# Substitutions in a nanobody designed against a DUF4158 domain-containing protein

Target, an Actinomycetes DUF4158 domain-containing protein (possibly one domain of it): MTSIERTAYPQFKRLTSARVLHAFFTPTAEETDWAQELARSPQALFALALALKCFQKMARFPSPEEISQVVVDHVRRCLGLAEDVEPDHRAASTAKWHRKKIRARQAWSMTSPGPG

Starting nanobody: QVQLQESGGGLVQAGGSLRLSCTASGRTDDVNAMGWFRQAPGKEREFVATVSTWINKTDYADSVKGRFTISRDNAKNTVYLQMNSLKPEDTAVYYCAAGRSSRSLRGGINVYWGQGTQVTVSS

The two are predicted to dock like this:
Amino acid sequence: MTSIERTAYPQFKRLTSARVLHAFFTPTAEETDWAQELARSPQALFALALALKCFQKMARFPSPEEISQVVVDHVRRCLGLAEDVEPDHRAASTAKWHRKKIRARQAWSMTSPGPG
Amino acid sequence: QVQLQESGGGLVQAGGSLRLSCTASGRTDDVNAMGWFRQAPGKEREFVATVSTWINKTDYADSVKGRFTISRDNAKNTVYLQMNSLKPEDTAVYYCAAGRSSRSLRGGINVYWGQGTQVTVSS
């Protein structure tokens, strides 16, 4: 109980305010372009963008069940994806490849990985 | 491979309108951007407009903003360029382009090209 309140894991329970969503979970134009170059479908694009923003904030990749629906809905809206597009987290090889690409991107930025 | 078929070019008086169409076929699963470029005689090919096929994103060259509108019909794998208030300087061969992003199209990286359609605007 109390350890959840002092760890990075509960960060999703605290990530509901509009200010936090805007500051930490809004893909930039450059990030969107990067994700478009890599993704093979709109569902994969959505999943890749979510994974990137979560990694930047938390320095880890949360499971799909951990990501609050408010964050998911925010990213969908920012990207302009249709309402029925859901992130495709199901293909294990695709998720592994996405994580590899995200880690490489964040290392190349020459800035600290940004747990915000 | 991706194949692109343009249509809708022709001869039109200045001030008139034309609508170009481009239909994509083949392996279009990872095509996320389509657009139009043009090349006038003696000039380099230049960007006109792009639209993402997955996300809500369009871009226009400054020279065509307010006169041209790009749109898409994803069910038909088709993009359209509505060209209004045409000027003689719009005369060119218009090429459909397809790729993974607007950036890739504008950078010429991994781009599929159509054969082009002539647009001629007379005064």
């Amino acid at each position: 109980m109390t350890s959840i309140e002092r760890t990075a894991y509960p960060q999703f329970k605290r990530l509901t305010s509009a200010r936090v969503l805007h500051a930490f979970f809004t893909p930039t134009a450059e990030e969107t372009d990067w994700a478009q170059e890599l993704a093979r479908s709109p569902q994969a694009l959505f999943a890749l963008a979510l994974a990137l923003k979560c990694f930047q904030k938390m320095a880890r990749f949360p499971s799909p069940e951990e990501i609050s629906q408010v964050v998911v809905d925010h990213v969908r809206r920012c990207l302009g994806l249709a309402e029925d597009v859901e992130p495709d987290h199901r293909a294990a090889s695709t998720a592994k490849w996405h994580r590899k690409k995200i880690r490489a991107r964040q290392a190349w930025s020459m800035t600290s990985p940004g747990p915000g | 491979q991706v194949q692109l078929q343009e249509s809708g070019g022709g001869l039109v008086q200045a001030g008139g309108s034309l609508r170009l169409s481009c239909t994509a076929s083949g392996r279009t699963d990872d095509v996320n951007a389509m657009g139009w470029f043009r090349q006038a005689p003696g000039k380099e090919r230049e960007f006109v407009a792009t639209v993402s096929t997955w996300i809500n994103k369009t871009d226009y060259a400054d020279s065509v903003k307010g006169r041209f509108t790009i749109s898409r019909d994803n069910a038909k794998n088709t993009v359209y360029l509505q060209m209004n208030s045409l000027k003689p300087e719009d005369t060119a061969v218009y090429y459909c382009a397809a790729g993974r992003s607007s950036r890739s199209l504008r950078g010429g990286i991994n781009v599929y090209w159509g054969q082009g359609t002539q647009v001629t605007v007379s005064s």

The site comprised the target's helical residues D33, Q36 and E37, the A39–S41 loop, and a largely nonpolar patch formed by P42, L45 and L79–L81. Numbering is sequential along each chain rather than by an antibody scheme, and all substitutions were in the nanobody. Every structure and binding outcome here was computed, not measured.

Each mutant was compared with the baseline, the best design up to that point.

## S52->G, W54->A, R100->K

In CDR2, S52 grazed target Q36, and W54 lay against target A39–P42 and L45. R100 in CDR3 hydrogen-bonded to the target's E37–A39 backbone. The mutant ranked far lower and could not be placed reliably. Losing the broad indole surface was a plausible cause, though it was not isolated.

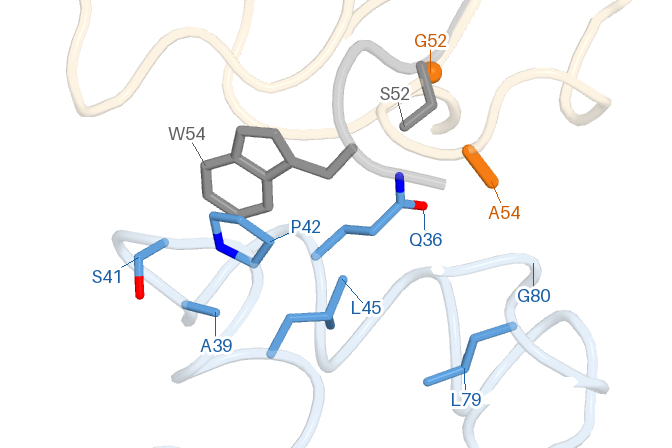
W54->A and S52->G overlaid on the baseline pose near target Q36, P42 and L45, with old side chains gray, new ones orange and target residues blue. Throughout, dashed lines are the polar contacts of just the one model drawn; a bond that most other predictions lack is treated as absent in the text.

## N32->S, N56->R, R100->H

N32 in CDR1 brushed target Q36, N56 in CDR2 rested on target G80, and R100 reached the target backbone close to the like-charged target R40. Together, the substitutions were predicted to strengthen binding, and all were carried forward.

S32 hydrogen-bonded to target Q36 through both side chain and backbone. R56 added bonds to the target backbone at R77 and L79, while H100 engaged it at Q36, E37 and A39. The new bonds and reduced repulsion probably outweighed two losses: I55's contact with target Q36 and R103's salt bridge to target D33.

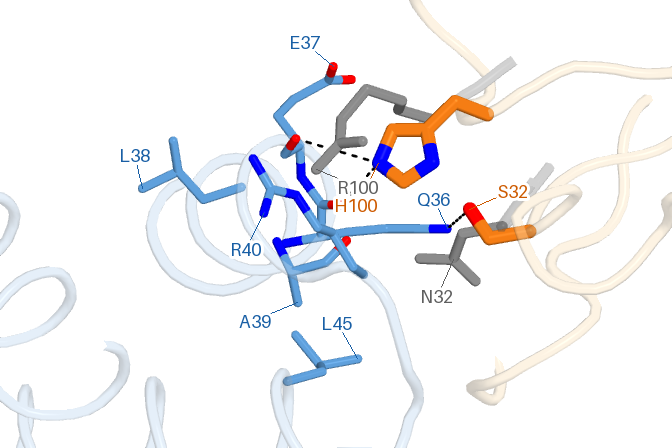
R100->H and N32->S beside target Q36–R40.

## S32->L

Leucine replaced the serine that hydrogen-bonded to target Q36. This was expected to hurt greatly, and no dependable pose emerged. Leucine lacks a hydroxyl and may have crowded this polar spot.

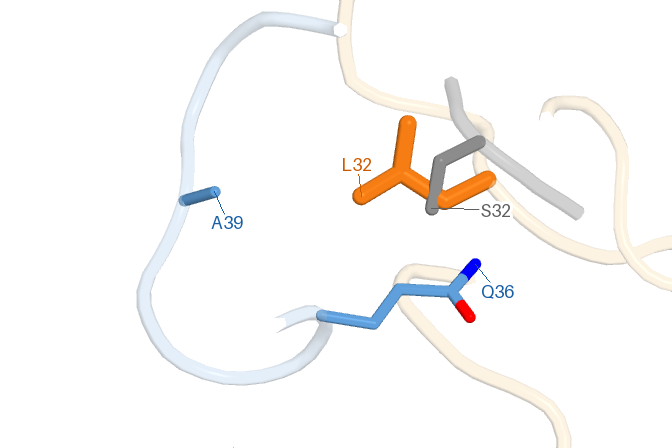
S32->L near target Q36 and A39.

## S52->G, W54->F, S101->T

In the baseline, S52 and CDR3's S101 hydrogen-bonded to target Q36 and E37, respectively, while W54 covered target A39–P42 and L45. Predicted binding weakened sharply, leaving the docking uncertain. The missing hydroxyl at 52 or the smaller ring at 54 could have contributed.

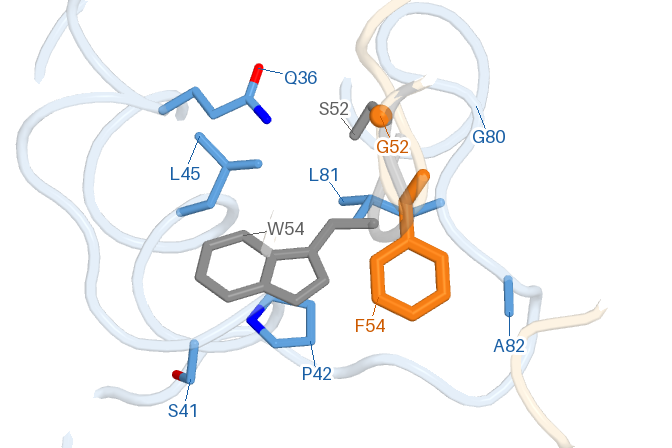
W54->F and S52->G overlaid on the baseline pose near target Q36, P42 and L45.

## S32->T

Threonine added a methyl group to the serine bonded to target Q36. The mutant ranked far lower, with no trustworthy placement. A hydroxyl alone was apparently insufficient, perhaps because branching so near the backbone fitted poorly.

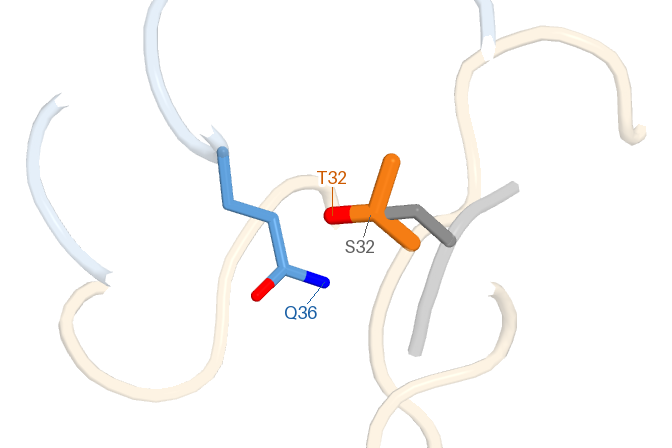
S32->T beside target Q36.

## D30->N, R56->N, K57->V

D30 in CDR1 skimmed target R40, R56 bonded to the backbone of target R77 and L79, and K57 in CDR2 formed a salt bridge with target D33. The combination was predicted to weaken binding severely. Its orientation was unresolved, so contacts could not reveal which substitution mattered.

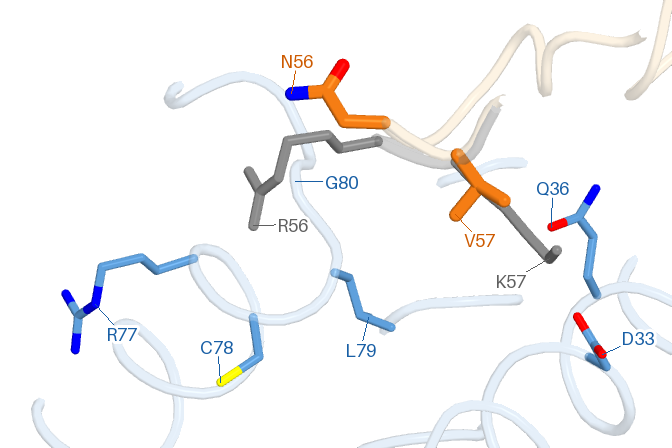
R56->N and K57->V near target D33, Q36 and R77–G80.

## A33->T

A33 in CDR1 had no consistent contact with the target. Threonine was expected to help and joined the baseline. It only grazed target Q36, but H100 gained a backbone hydrogen bond to that residue, suggesting an indirect effect on loop positioning.

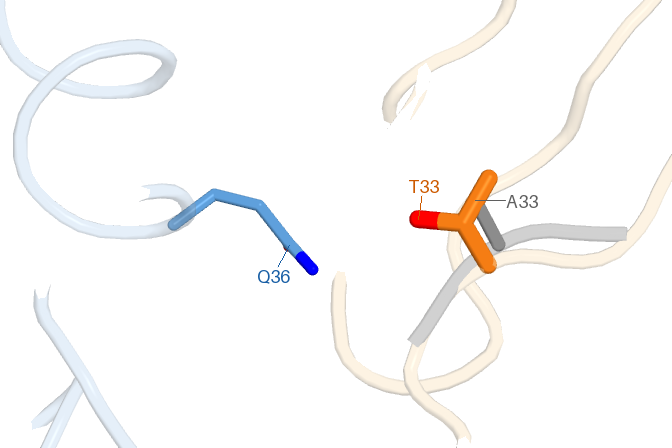
A33->T beside target Q36.

## S52->G, I55->V, R56->D

S52 bonded to target Q36, I55 nestled against target L45, L79 and L81, and R56 bonded to the target's R77–L79 backbone. This CDR2 mutant ranked far lower and lacked a credible pose. Valine may have underfilled the leucine patch, and aspartate cannot donate side-chain hydrogen bonds as arginine does.

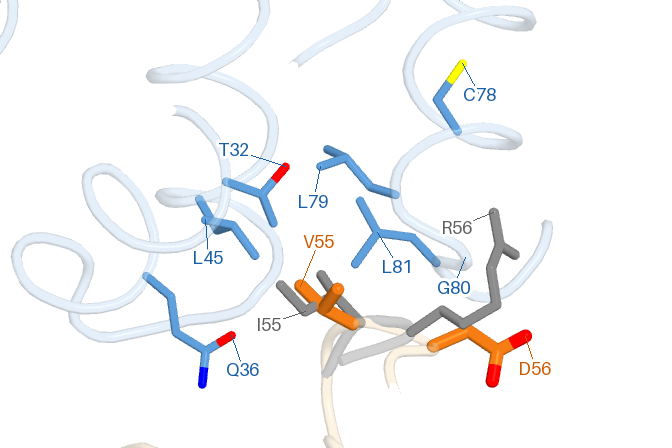
I55->V and R56->D near target L45 and C78–L81.

## S52->I, I55->V, S101->I

The two serines bonded to target Q36 and E37, and I55 met the target's leucine patch. Replacing all three was expected to hurt badly. No reliable complex was obtained, possibly because two hydroxyls and some nonpolar packing were removed at once.

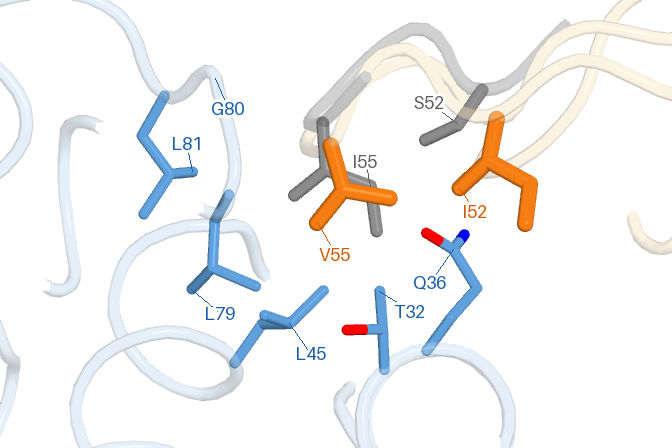
I55->V and S52->I overlaid on the baseline pose near target Q36, L45, L79 and L81.

## D29->S, T33->V, H100->R

D29 in CDR1 had no stable target contact, T33 brushed target Q36, and H100 bonded to the backbone of target Q36, E37 and A39. The mutant ranked lower. Contacts at 29 and 33 were unchanged, but R100 lost histidine's bonds and sat near target R40, a likely source of repulsion.

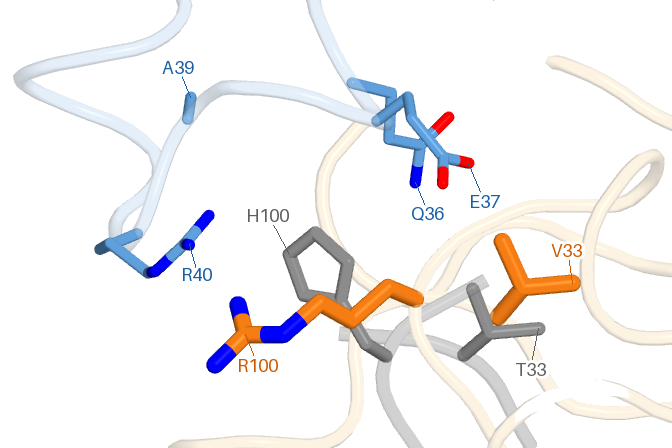
H100->R and T33->V near target Q36, E37, A39 and R40.

## S32->K

A long, charged lysine replaced the serine paired with target Q36. A large loss of binding strength was predicted. K32 reached the backbone of target Q36 and A39, while H100 lost its bonds to the backbone of target Q36 and E37 and its packing against the latter. Lysine may have competed with histidine for this stretch.

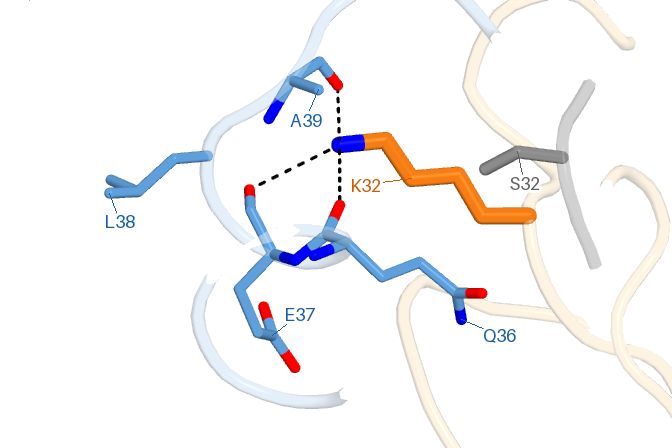
S32->K beside target Q36–A39.

## H100->R

H100, bonded to target Q36, E37 and A39, reverted to arginine on its own. The reversion was predicted to weaken binding. R100 retained the contacts with target E37 and A39 but none with Q36, suggesting that the compact imidazole better matched the end of this helix.

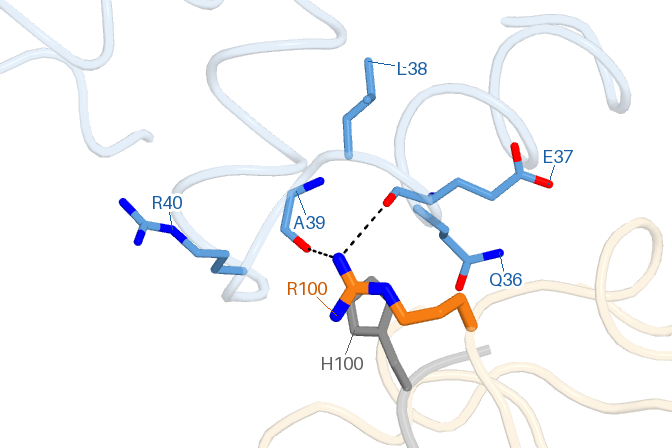
H100->R beside target Q36–R40.

## I55->Y

Tyrosine replaced the isoleucine seated against target L45, L79 and L81. It was expected to hurt greatly, and the nanobody's placement became uncertain. The long ring and its polar tip probably fitted this aliphatic patch poorly.

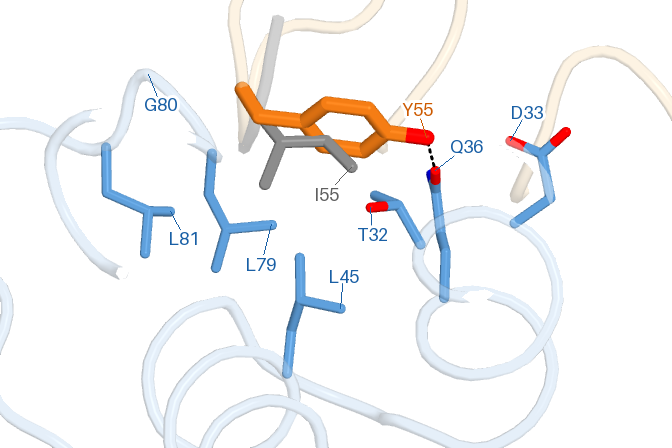
I55->Y near target L45, L79 and L81.

## W54->L, R56->I, S101->R

W54 covered target A39–P42 and L45, R56 engaged target R77–G80, and S101 bonded to target E37. The mutant ranked far lower, without a convincing pose. Three contact points changed together, so none could be singled out.

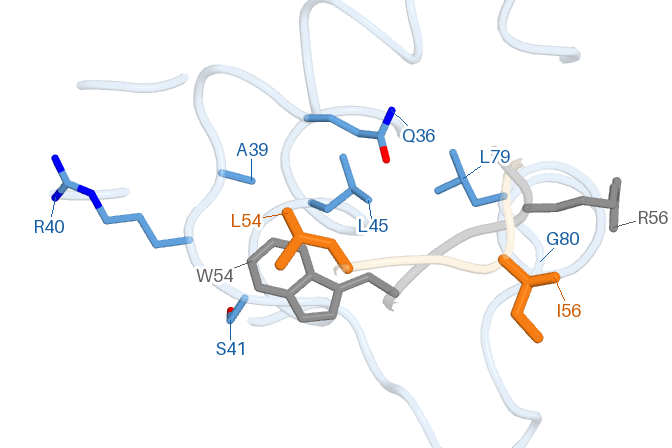
W54->L and R56->I near target A39–S41, L45, L79 and G80.

## T33->N

Asparagine replaced the threonine that lightly touched target Q36. Binding was predicted to weaken. N33 kept that marginal contact, but H100 lost its hydrogen bonds to target Q36 and E37, again suggesting that position 33 acted by supporting the histidine.

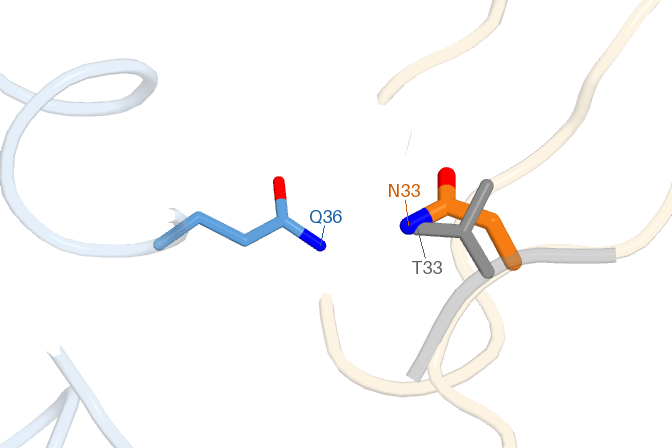
T33->N beside target Q36.

## K57->L

Leucine replaced the lysine that formed a salt bridge with target D33. The mutant ranked higher and became the baseline. L57 lay against target T32, D33 and Q36. Exposed salt bridges often contribute little because water competes for both charges, so covering the helix surface was probably worth more.

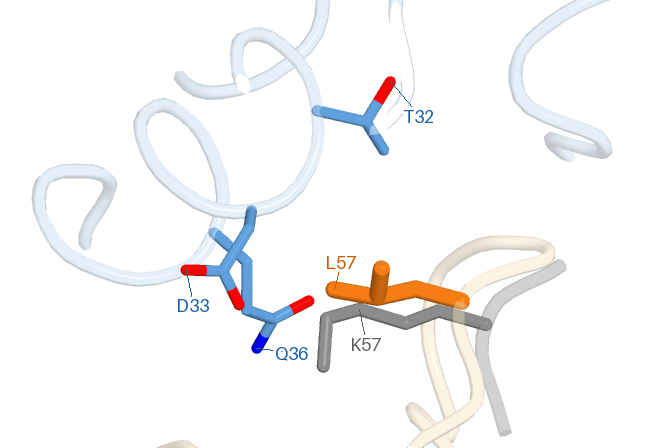
K57->L beside target T32, D33 and Q36.

## S32->Q, R56->E, S101->T

S32 bonded to target Q36, R56 to the target's R77–L79 backbone, and S101 to target E37. These substitutions were expected to hurt.

Q32 shifted to the backbone of target Q36, and E56 lost the bonds to target R77 and C78, whereas T101 kept the bond to target E37. R103 gained a salt bridge to target E37, but S52, W54 and L57 each lost a contact. The losses across CDR2 likely outweighed the gains in CDR3.

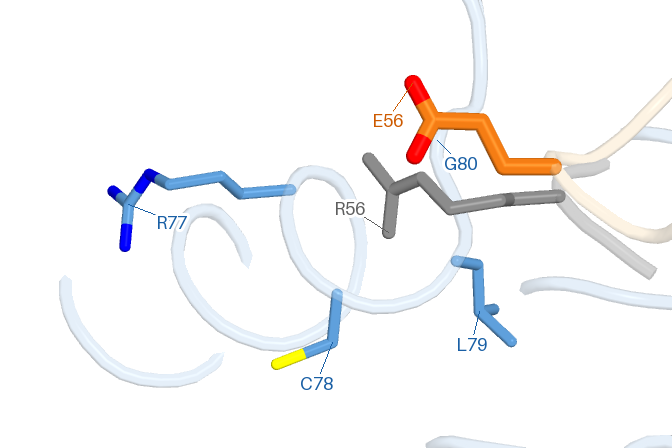
R56->E beside target R77–G80.

## The resulting design and the target's preferences

The best design carried N32->S, A33->T, N56->R, K57->L and R100->H, and ranked far higher than the starting nanobody.

Final sequence: QVQLQESGGGLVQAGGSLRLSCTASGRTDDVSTMGWFRQAPGKEREFVATVSTWIRLTDYADSVKGRFTISRDNAKNTVYLQMNSLKPEDTAVYYCAAGHSSRSLRGGINVYWGQGTQVTVSS

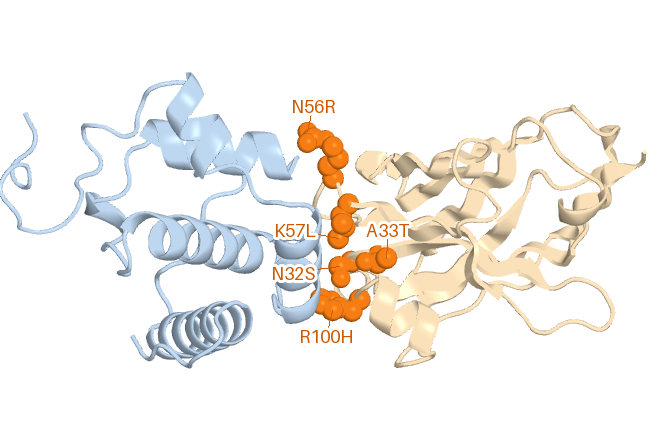
The final complex, with the target pale blue, the nanobody pale orange and side chains differing from the start as orange spheres.

The predictions favored a binder that combined nonpolar packing with hydrogen bonds to the target backbone. CDR2 supplied the packing: a broad aromatic W54 over target A39–P42 and L45, an aliphatic I55 against the leucine patch, and a nonpolar L57 on the helix. A long donor, R56, reached the backbone of target R77 and C78, and a compact H100 engaged that of Q36, E37 and A39, apparently supported by the nanobody's T33. Small hydroxyl side chains completed the interface, with S32 and S52 at target Q36 and S101 at target E37.

Single substitutions argued against enlarging S32 and against asparagine at 33, tyrosine at 55 or arginine at 100. Replacing S52, W54, R56 or S101 was also disfavored, but only in combinations, so the needs of those positions remained less certain.